# Side-chain swaps in a minibinder against a Bacteroidota response regulator receiver domain

Target sequence: MDTAKILVIGNHPEIMQIILRLINNKPEWNGTGAFTCDEAIAMLTEQPFQMVLMGAGIREEENNRLCKFVSTNMPNIPVVQHYGGGSGLLFAEIYEALAPK

Starting binder sequence: SMMVRRQTRELHEIAKEILELLRRFKREGMTEELRGFIQMLAFLLKHSVSDVDKEGIDQELVAKIKKIIAQIEKELNN

Structure prediction before any mutation:
């Protein structure tokens, strides 16, 4: 069982540092942060990831561009979207995507 | 184990930071986006705390973290 590599995209540095510390608190997870879509695409191209976590605050056109890139090039990688709007199903998807195998 | 104790201490620090960040967001003007950030952080924190809690180590510290999580959830709803 390999470490689950998680790419976090967001534009809020204070949130990013806490998210990465929470992810990396677990030895079975490895979190990497990207602050722009271009940075995220570069990282996805250079190394494999098991999940992409999309933070709030990313513009719609950037979100769409990244999702299209992932669906085209890495269709088995889940992209967990911004959970504004109170969806409890998104929390279940995050938990299952992060669960160790 | 020493690893679980380190993880638990770090989670305690993180829990305090999340609560303080929530309080700052409420003072500066709470938005749906900012609420979503805190909800995601609280979800991840709860998951990590549940994992260390299963080890049965440092139960007093785990209880402190759980109280902070309850406070975060309470203040999210106010």
């Amino acid at each position: 069982m390999d470490t689950a590599k998680i790419l976090v995209i967001g534009n809020h540095p204070e949130i990013m540092q806490i998210i990465l510390r929470l992810i990396n608190n677990k030895p079975e997870w490895n979190g990497t942060g990207a602050f722009t879509c271009d940075e995220a695409i570069a990282m996805l191209t250079e190394q494999p990831f098991q999940m992409v976590l999309m933070g709030a605050g990313i513009r719609e056109e950037e979100n769409n561009r990244l999702c299209k890139f992932v669906s085209t090039n890495m269709p088995n990688i889940p992209v967990v979207q911004h959970y504004g709007g109170g969806s409890g199903l998104l929390f279940a998807e995050i938990y299952e995507a992060l669960a160790p195998k | 184990s020493m690893m679980v104790r380190r993880q638990t201490r770090e989670l305690h620090e993180i829990a305090k930071e999340i609560l303080e960040l929530l309080r700052r967001f409420k003072r500066e003007g709470m938005t749906e986006e900012l609420r979503g950030f805190i909800q995601m952080l609280a979800f991840l924190l709860k998951h990590s705390v549940s994992d260390v809690d299963k080890e049965g180590i440092d139960q007093e510290l785990v209880a402190k973290i759980k109280k902070i999580i309850a406070q975060i959830e309470k203040e999210l709803n106010n």

The target is a response regulator receiver domain-containing protein from Bacteroidota. The site centres on its nonpolar helical residues Ile15, Ile18, Ile19 and Leu22, bordered by Glu14, Arg21, Asn25 and Lys26. The 78-residue binder covers it with helices 1 and 2.

All structures and changes in binding are computational predictions, not laboratory measurements. Each step modifies the reference, the best design so far, which is replaced only when a variant ranks above it.

## Step 1: p.Phe37Tyr and p.Phe43Leu

Introducing p.Phe37Tyr and p.Phe43Leu leaves an equally good predicted binder. On helix 2, Phe37 lies against target His12, Ile15 and Ala56. Tyrosine keeps the Ile15 contact and hydrogen-bonds to target Asn11 and the Gly57 backbone. Leu43 reaches target Ser87, whereas Phe43 has no consistent partner. The new contacts bring no net gain, and the starting design remains the reference.

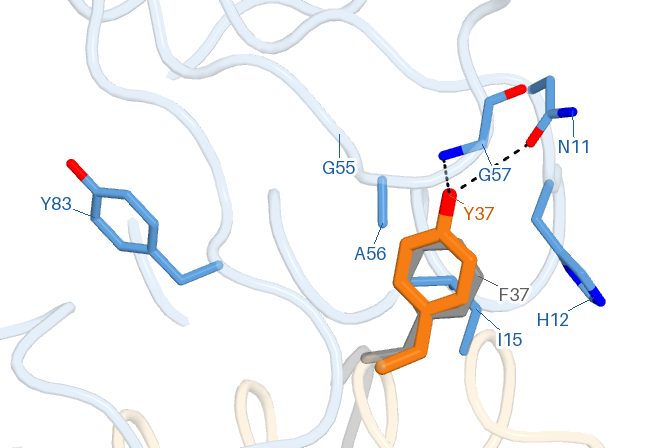
Binder p.Phe37Tyr, with the old side chain in gray, the new one in orange, and target residues including Asn11, Ile15 and Gly57 in blue. Here and below, any dashes link polar atoms that lie close in one sampled model; the text follows the consensus of the predictions, so the two can differ.

## Step 2: p.Gln7His and p.Ile14Gln

For p.Gln7His with p.Ile14Gln versus the reference, predicted binding heavily favors the reference. On helix 1, His7 keeps only part of Gln7's hydrogen bonding to target Asn25. Ile14 rests on target Arg21 and Leu22; glutamine keeps Leu22 and bonds to Asn25, while binder Met3, Glu10 and Leu11 lose contacts. A polar amide beside target Leu22 may be costly, although neither swap is tested alone.

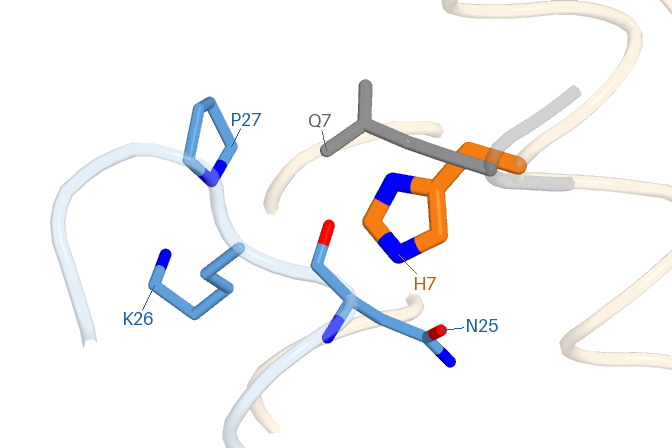
Binder p.Gln7His beside target Asn25, Lys26 and Pro27.

## Step 3: p.Arg24Lys and p.Phe37Gln

In the p.Arg24Lys, p.Phe37Gln variant, predicted recognition of the target is about equal to that of the reference. Lys24 preserves the positive charge and the salt bridge to target Glu14. Gln37 loses target His12 but still meets Ile15 and Ala56, suggesting that an aromatic ring is dispensable here.

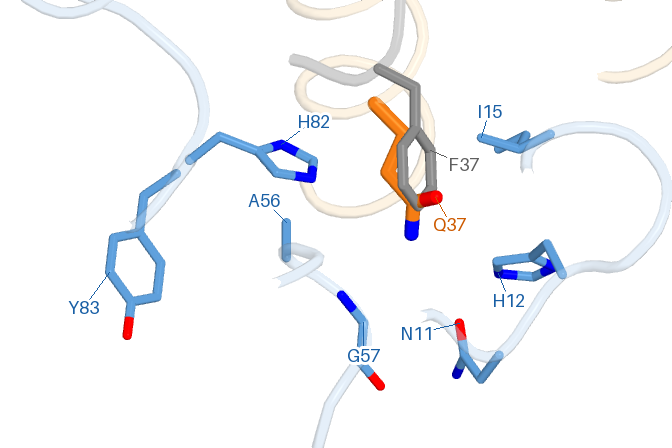
Binder p.Phe37Gln with target His12, Ile15 and Ala56.

## Step 4: p.Leu11Phe and p.Glu33Phe

If p.Leu11Phe and p.Glu33Phe are made, the variant is expected to match the reference as a binder. The larger Phe11 keeps target Asn25 and reaches Leu22, which binder Leu45 no longer contacts. Phe33 gives up glutamate's contact with target Ala56 and its hydrogen bond to the Gly57 backbone. These changes may be minor or may offset each other.

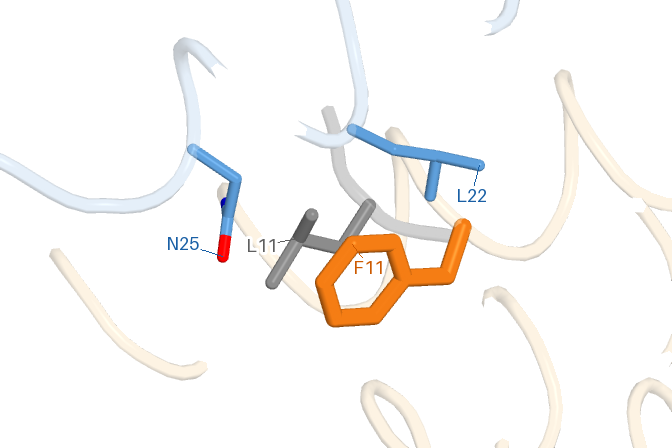
Binder p.Leu11Phe beside target Leu22 and Asn25.

## Step 5: p.Gln7Leu and p.Phe43Met

The swaps p.Gln7Leu and p.Phe43Met leave a binder of similar predicted strength. Leu7 cannot hydrogen-bond through its side chain, but retains packing and a backbone hydrogen bond with target Asn25. Flexible Met43 finds target Ser87 and Gly88, which Phe43 does not, without evident benefit.

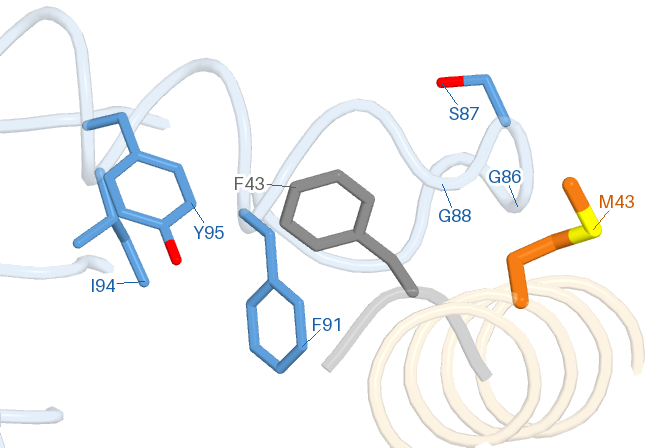
Binder p.Phe43Met near target Ser87, Gly88 and Phe91.

## Step 6: p.Met3Trp and p.Leu45Glu

Set against the p.Met3Trp, p.Leu45Glu variant, the reference has a large advantage in predicted binding. Met3 touches target Pro27 and Leu45 touches target Leu22, but neither replacement holds a contact. The binder shifts, moving its Phe37 from target His12 and Ala56 toward Ile18. A charge near nonpolar target Leu22 is a plausible cause, though the bulky tryptophan may contribute.

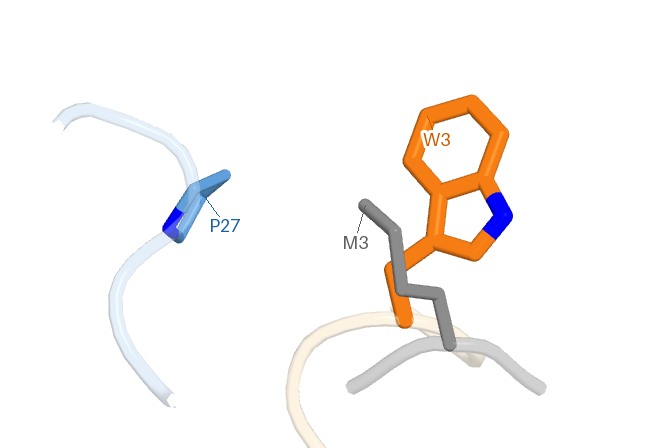
Binder p.Met3Trp with target Pro27.

## Step 7: p.Glu33Tyr and p.His47Asp

With p.Glu33Tyr and p.His47Asp, modelled recognition is on a par with the reference. Tyr33 lies against target Ala56 and Gly57, hydrogen-bonding to Asn11 instead of the Gly57 backbone. Asp47 trades histidine's contact with target Tyr95 for one with Phe91 and a salt bridge to Lys26. Both helix 2 positions appear able to use alternative partners.

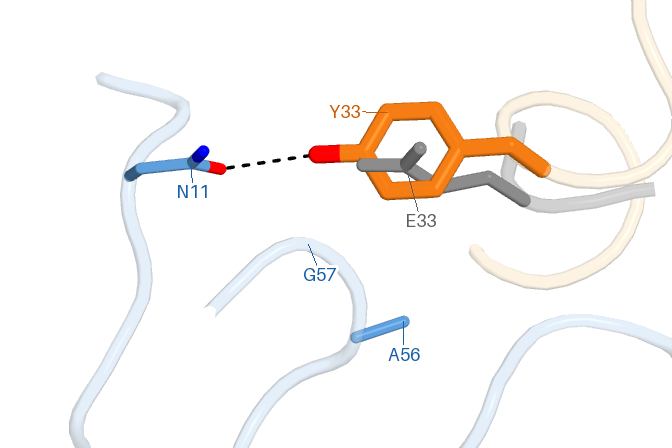
Binder p.Glu33Tyr with target Asn11, Ala56 and Gly57.

## Step 8: p.Glu17Asn and p.Glu32His

If p.Glu17Asn and p.Glu32His go in, the reference is roughly matched in predicted binding. Glu17 forms a hydrogen bond to target Gln17 and a salt bridge to Arg21, whereas neutral Asn17 only grazes target Ile18 and Arg21. Binder Glu10 switches from target Asn25 to Arg21, which may compensate. Neither residue at binder position 32 engages the target consistently.

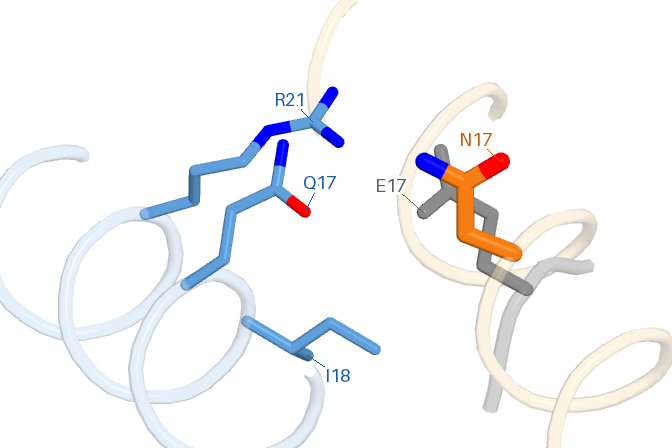
Binder p.Glu17Asn near target Gln17, Ile18 and Arg21.

## Step 9: p.Met3Arg and p.Gln7Asn

Together, p.Met3Arg and p.Gln7Asn leave a binder predicted to be about as good. Arg3 contacts target Pro27, as methionine does. The shorter Asn7 still touches target Asn25 but lacks glutamine's hydrogen bonds, which therefore seem inessential.

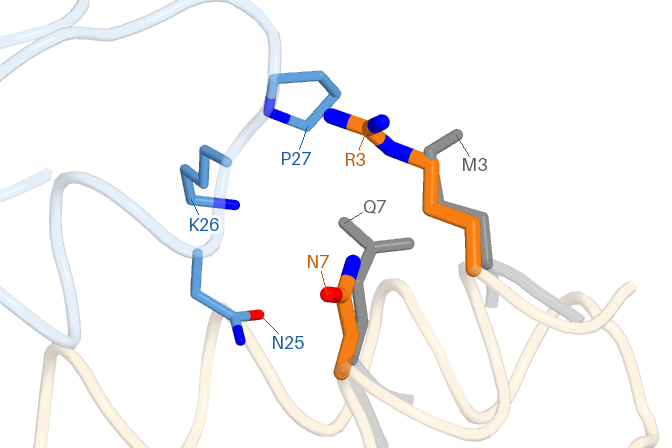
Binder p.Gln7Asn and p.Met3Arg with target Asn25, Lys26 and Pro27.

## Step 10: p.Phe43Trp and p.His47Tyr

For p.Phe43Trp with p.His47Tyr versus the reference, predicted binding is a tie. Trp43 gains a contact with target Gly88, and Tyr47 extends beyond histidine's partner, target Tyr95, to Phe91 and Ala92. Larger rings touch more of this edge of the site, but added contact is evidently not enough.

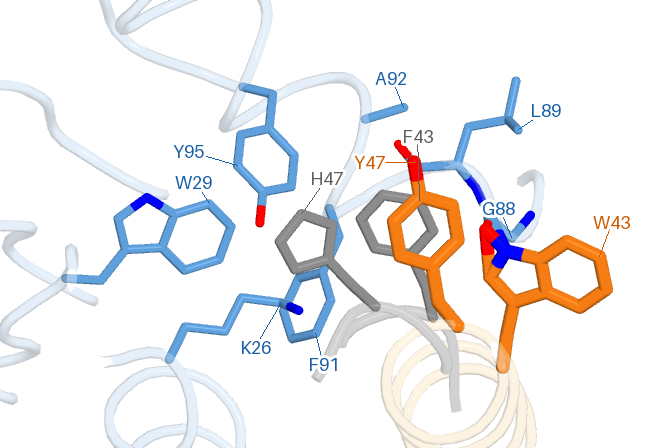
Binder p.His47Tyr and p.Phe43Trp near target Gly88, Phe91, Ala92 and Tyr95.

## Step 11: p.Leu21Val and p.Glu32His

In the p.Leu21Val, p.Glu32His variant, computed recognition is level with the reference. Leu21 on helix 1 only brushes target Glu14, Ile15 and Ile18, so the smaller valine probably sacrifices little by losing Ile15. His32 again has no regular partner on the target.

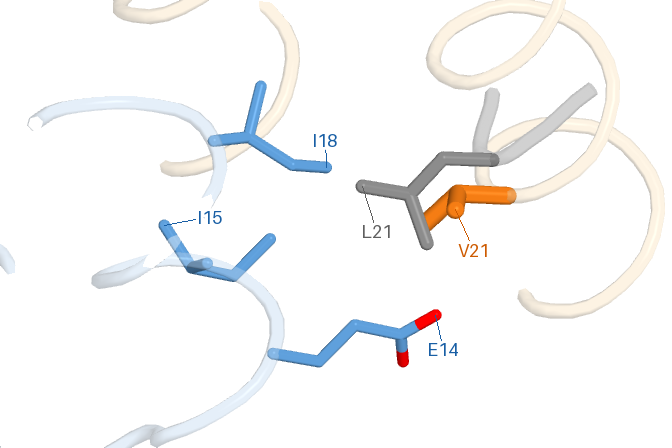
Binder p.Leu21Val beside target Glu14, Ile15 and Ile18.

## Step 12: p.Phe37Asp and p.Leu44Lys

If p.Phe37Asp and p.Leu44Lys are made, the reference is predicted to be by far the better binder. In the reference, Phe37 covers target His12, Ile15 and Ala56, and Leu44 meets target Leu22. The variant cannot be placed reliably, so its contacts are unknown. Burying charges against a largely nonpolar surface is a likely penalty, but the two swaps cannot be separated.

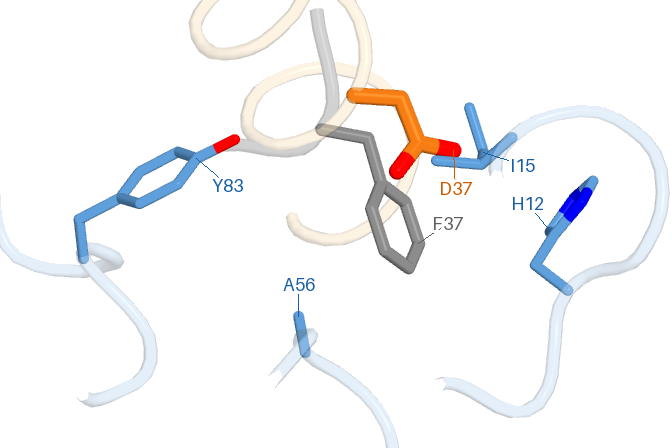
Binder p.Phe37Asp, overlaid on the reference pose, with target His12, Ile15, Ala56 and Tyr83.

## Step 13: p.Glu10Trp and p.Ile14Trp

Introducing p.Glu10Trp and p.Ile14Trp leaves a much weaker predicted binder. Trp10 loses glutamate's hydrogen bond to target Asn25 and scarcely reaches it. Trp14 keeps isoleucine's partners, target Arg21 and Leu22, and adds Asn25. However, binder Met3 and Leu11 lose their packing and Gln7 loses its backbone hydrogen bond, suggesting that the bulky rings push the start of helix 1 away.

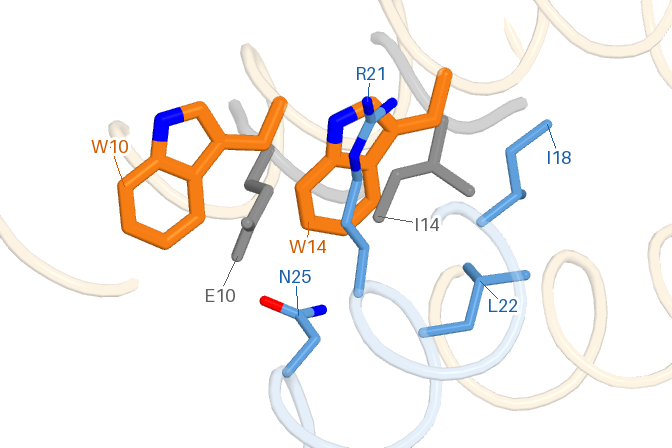
Binder p.Ile14Trp and p.Glu10Trp with target Ile18, Arg21, Leu22 and Asn25.

## Step 14: p.Phe37Trp and p.Asp51Glu

Between the p.Phe37Trp, p.Asp51Glu variant and the reference, predicted binding is even. Trp37 keeps target Ile15 and Ala56, loses His12, and spreads to Gly10, Ile19 and Gly55, so this region appears to have room to spare. Glu51 conserves aspartate's salt bridge to target Lys26. The reference is still the starting design.

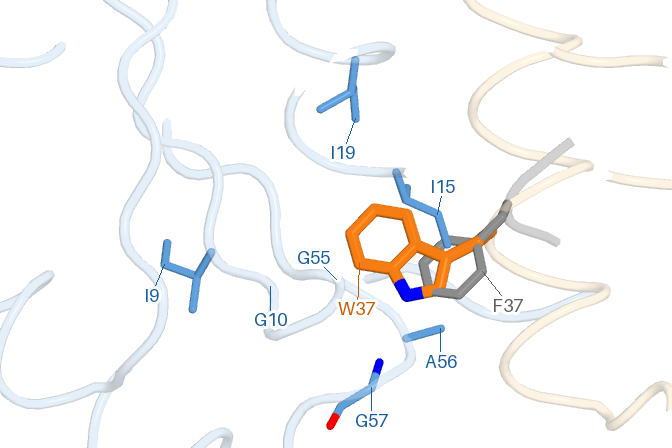
Binder p.Phe37Trp among target Gly10, Ile15, Ile19, Gly55 and Ala56.

## Step 15: p.Glu17Asp and p.Phe43Asp

In the p.Glu17Asp, p.Phe43Asp variant, predicted recognition is improved over the reference. The shorter Asp17 keeps the salt bridge to target Arg21 but drops the hydrogen bond to Gln17. Asp43 gains a contact with target Gly88, while binder Phe37 loses target Ala56.

The contacts do not readily explain the gain, since Met43 and Trp43 also reach Gly88 in variants that tie. A small polar residue may suit this target loop better than a nonpolar one, or Asp17 may hold its salt bridge more favorably. Both swaps are carried into the new reference.

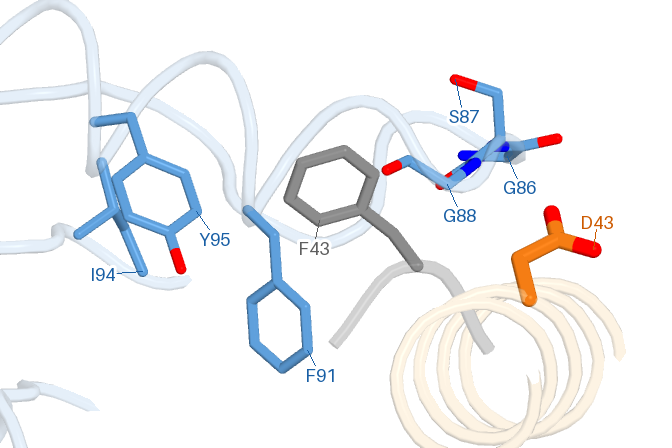
Binder p.Phe43Asp near target Ser87, Gly88 and Phe91.

## Step 16: p.Leu44Met and p.Leu45Met

If p.Leu44Met and p.Leu45Met are added, the variant is expected to outperform the reference as a binder. In the current reference, Leu44 contacts target Leu22, Leu90 and Phe91; Met44 keeps these and adds Ile19. Met45 stays on target Leu22. Nearby, binder Met40 gains packing against target Leu90, and binder His47 against target Tyr95.

Methionine is nonpolar like leucine, but longer and unbranched, and may fit this hydrophobic surface more closely. The gain belongs to the pair, and both swaps join the reference.

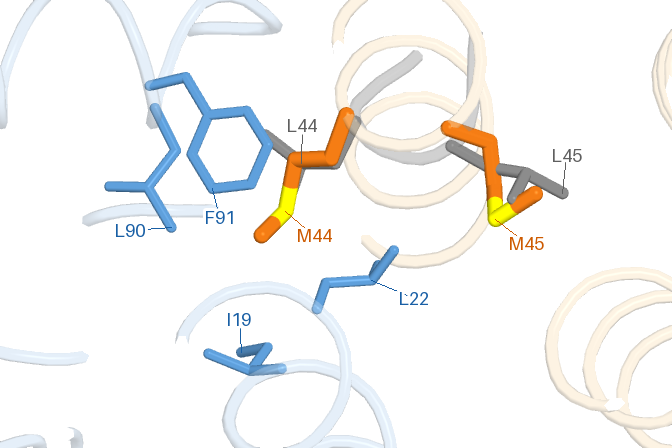
Binder p.Leu44Met and p.Leu45Met with target Ile19, Leu22, Leu90 and Phe91.

## Step 17: p.Met3Leu and p.Asp43Ser

The swaps p.Met3Leu and p.Asp43Ser leave a binder of about the same predicted strength. Leu3 touches target Pro27 more lightly than methionine does. Ser43 keeps the contact with target Gly88 and adds a hydrogen bond to its backbone, suggesting that a negative charge is not required here. Neither swap is retained.

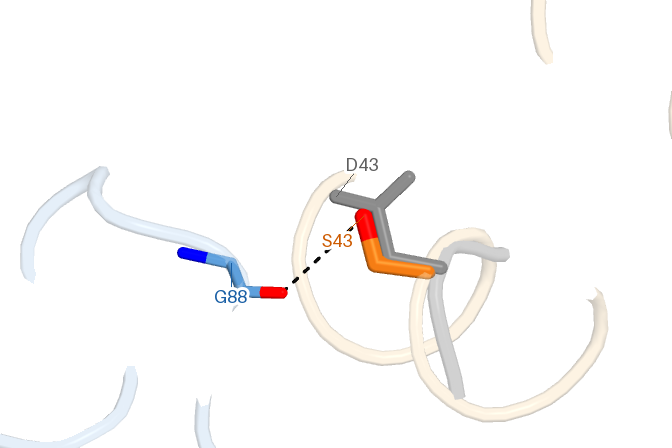
Binder p.Asp43Ser beside target Gly88.

## The design with p.Glu17Asp, p.Phe43Asp, p.Leu44Met and p.Leu45Met

The best design overall comes from step 16. Its interface is modelled with confidence, and its predicted binding is far better than that of the starting design.

Final binder sequence: SMMVRRQTRELHEIAKDILELLRRFKREGMTEELRGFIQMLADMMKHSVSDVDKEGIDQELVAKIKKIIAQIEKELNN

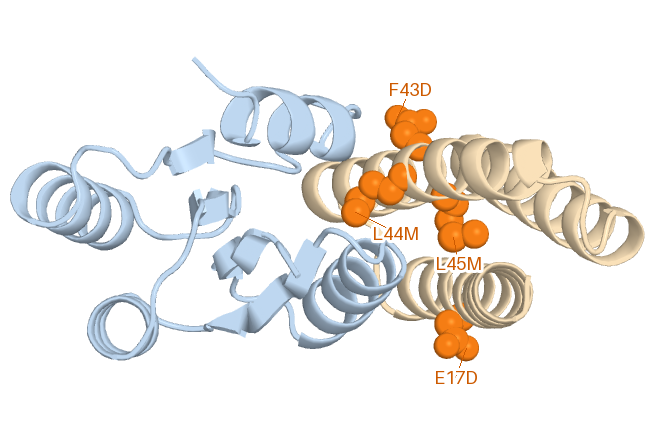
The whole final complex, with the target in pale blue, the binder in pale orange and the side chains that differ from the start as orange spheres.

## What the target wants from a binder

The predictions favor a nonpolar core: binder Ile14, Ile18, Phe25, Met40, Leu41, Met44 and Met45 over target Ile15, Ile18, Ile19, Leu22, Leu90 and Phe91. Paired methionines are preferred to leucines at binder positions 44 and 45. Around this core, binder Asp17, Arg24 and Asp51 complement the charges of target Arg21, Glu14 and Lys26, respectively. Asp17 is favored in combination with a small polar residue, aspartate or serine, at binder position 43.

Binder position 37 accepts phenylalanine, tyrosine, tryptophan or glutamine, and positions 3, 7, 33 and 47 tolerate some variety without gain. The predictions argue against charges at binder positions 37, 44 and 45, and against polar or very bulky residues at position 14, although each warning rests on paired swaps. Every large predicted loss includes a swap at binder position 14, 44 or 45, which points to medium-sized nonpolar side chains around target Leu22 as the feature most worth preserving.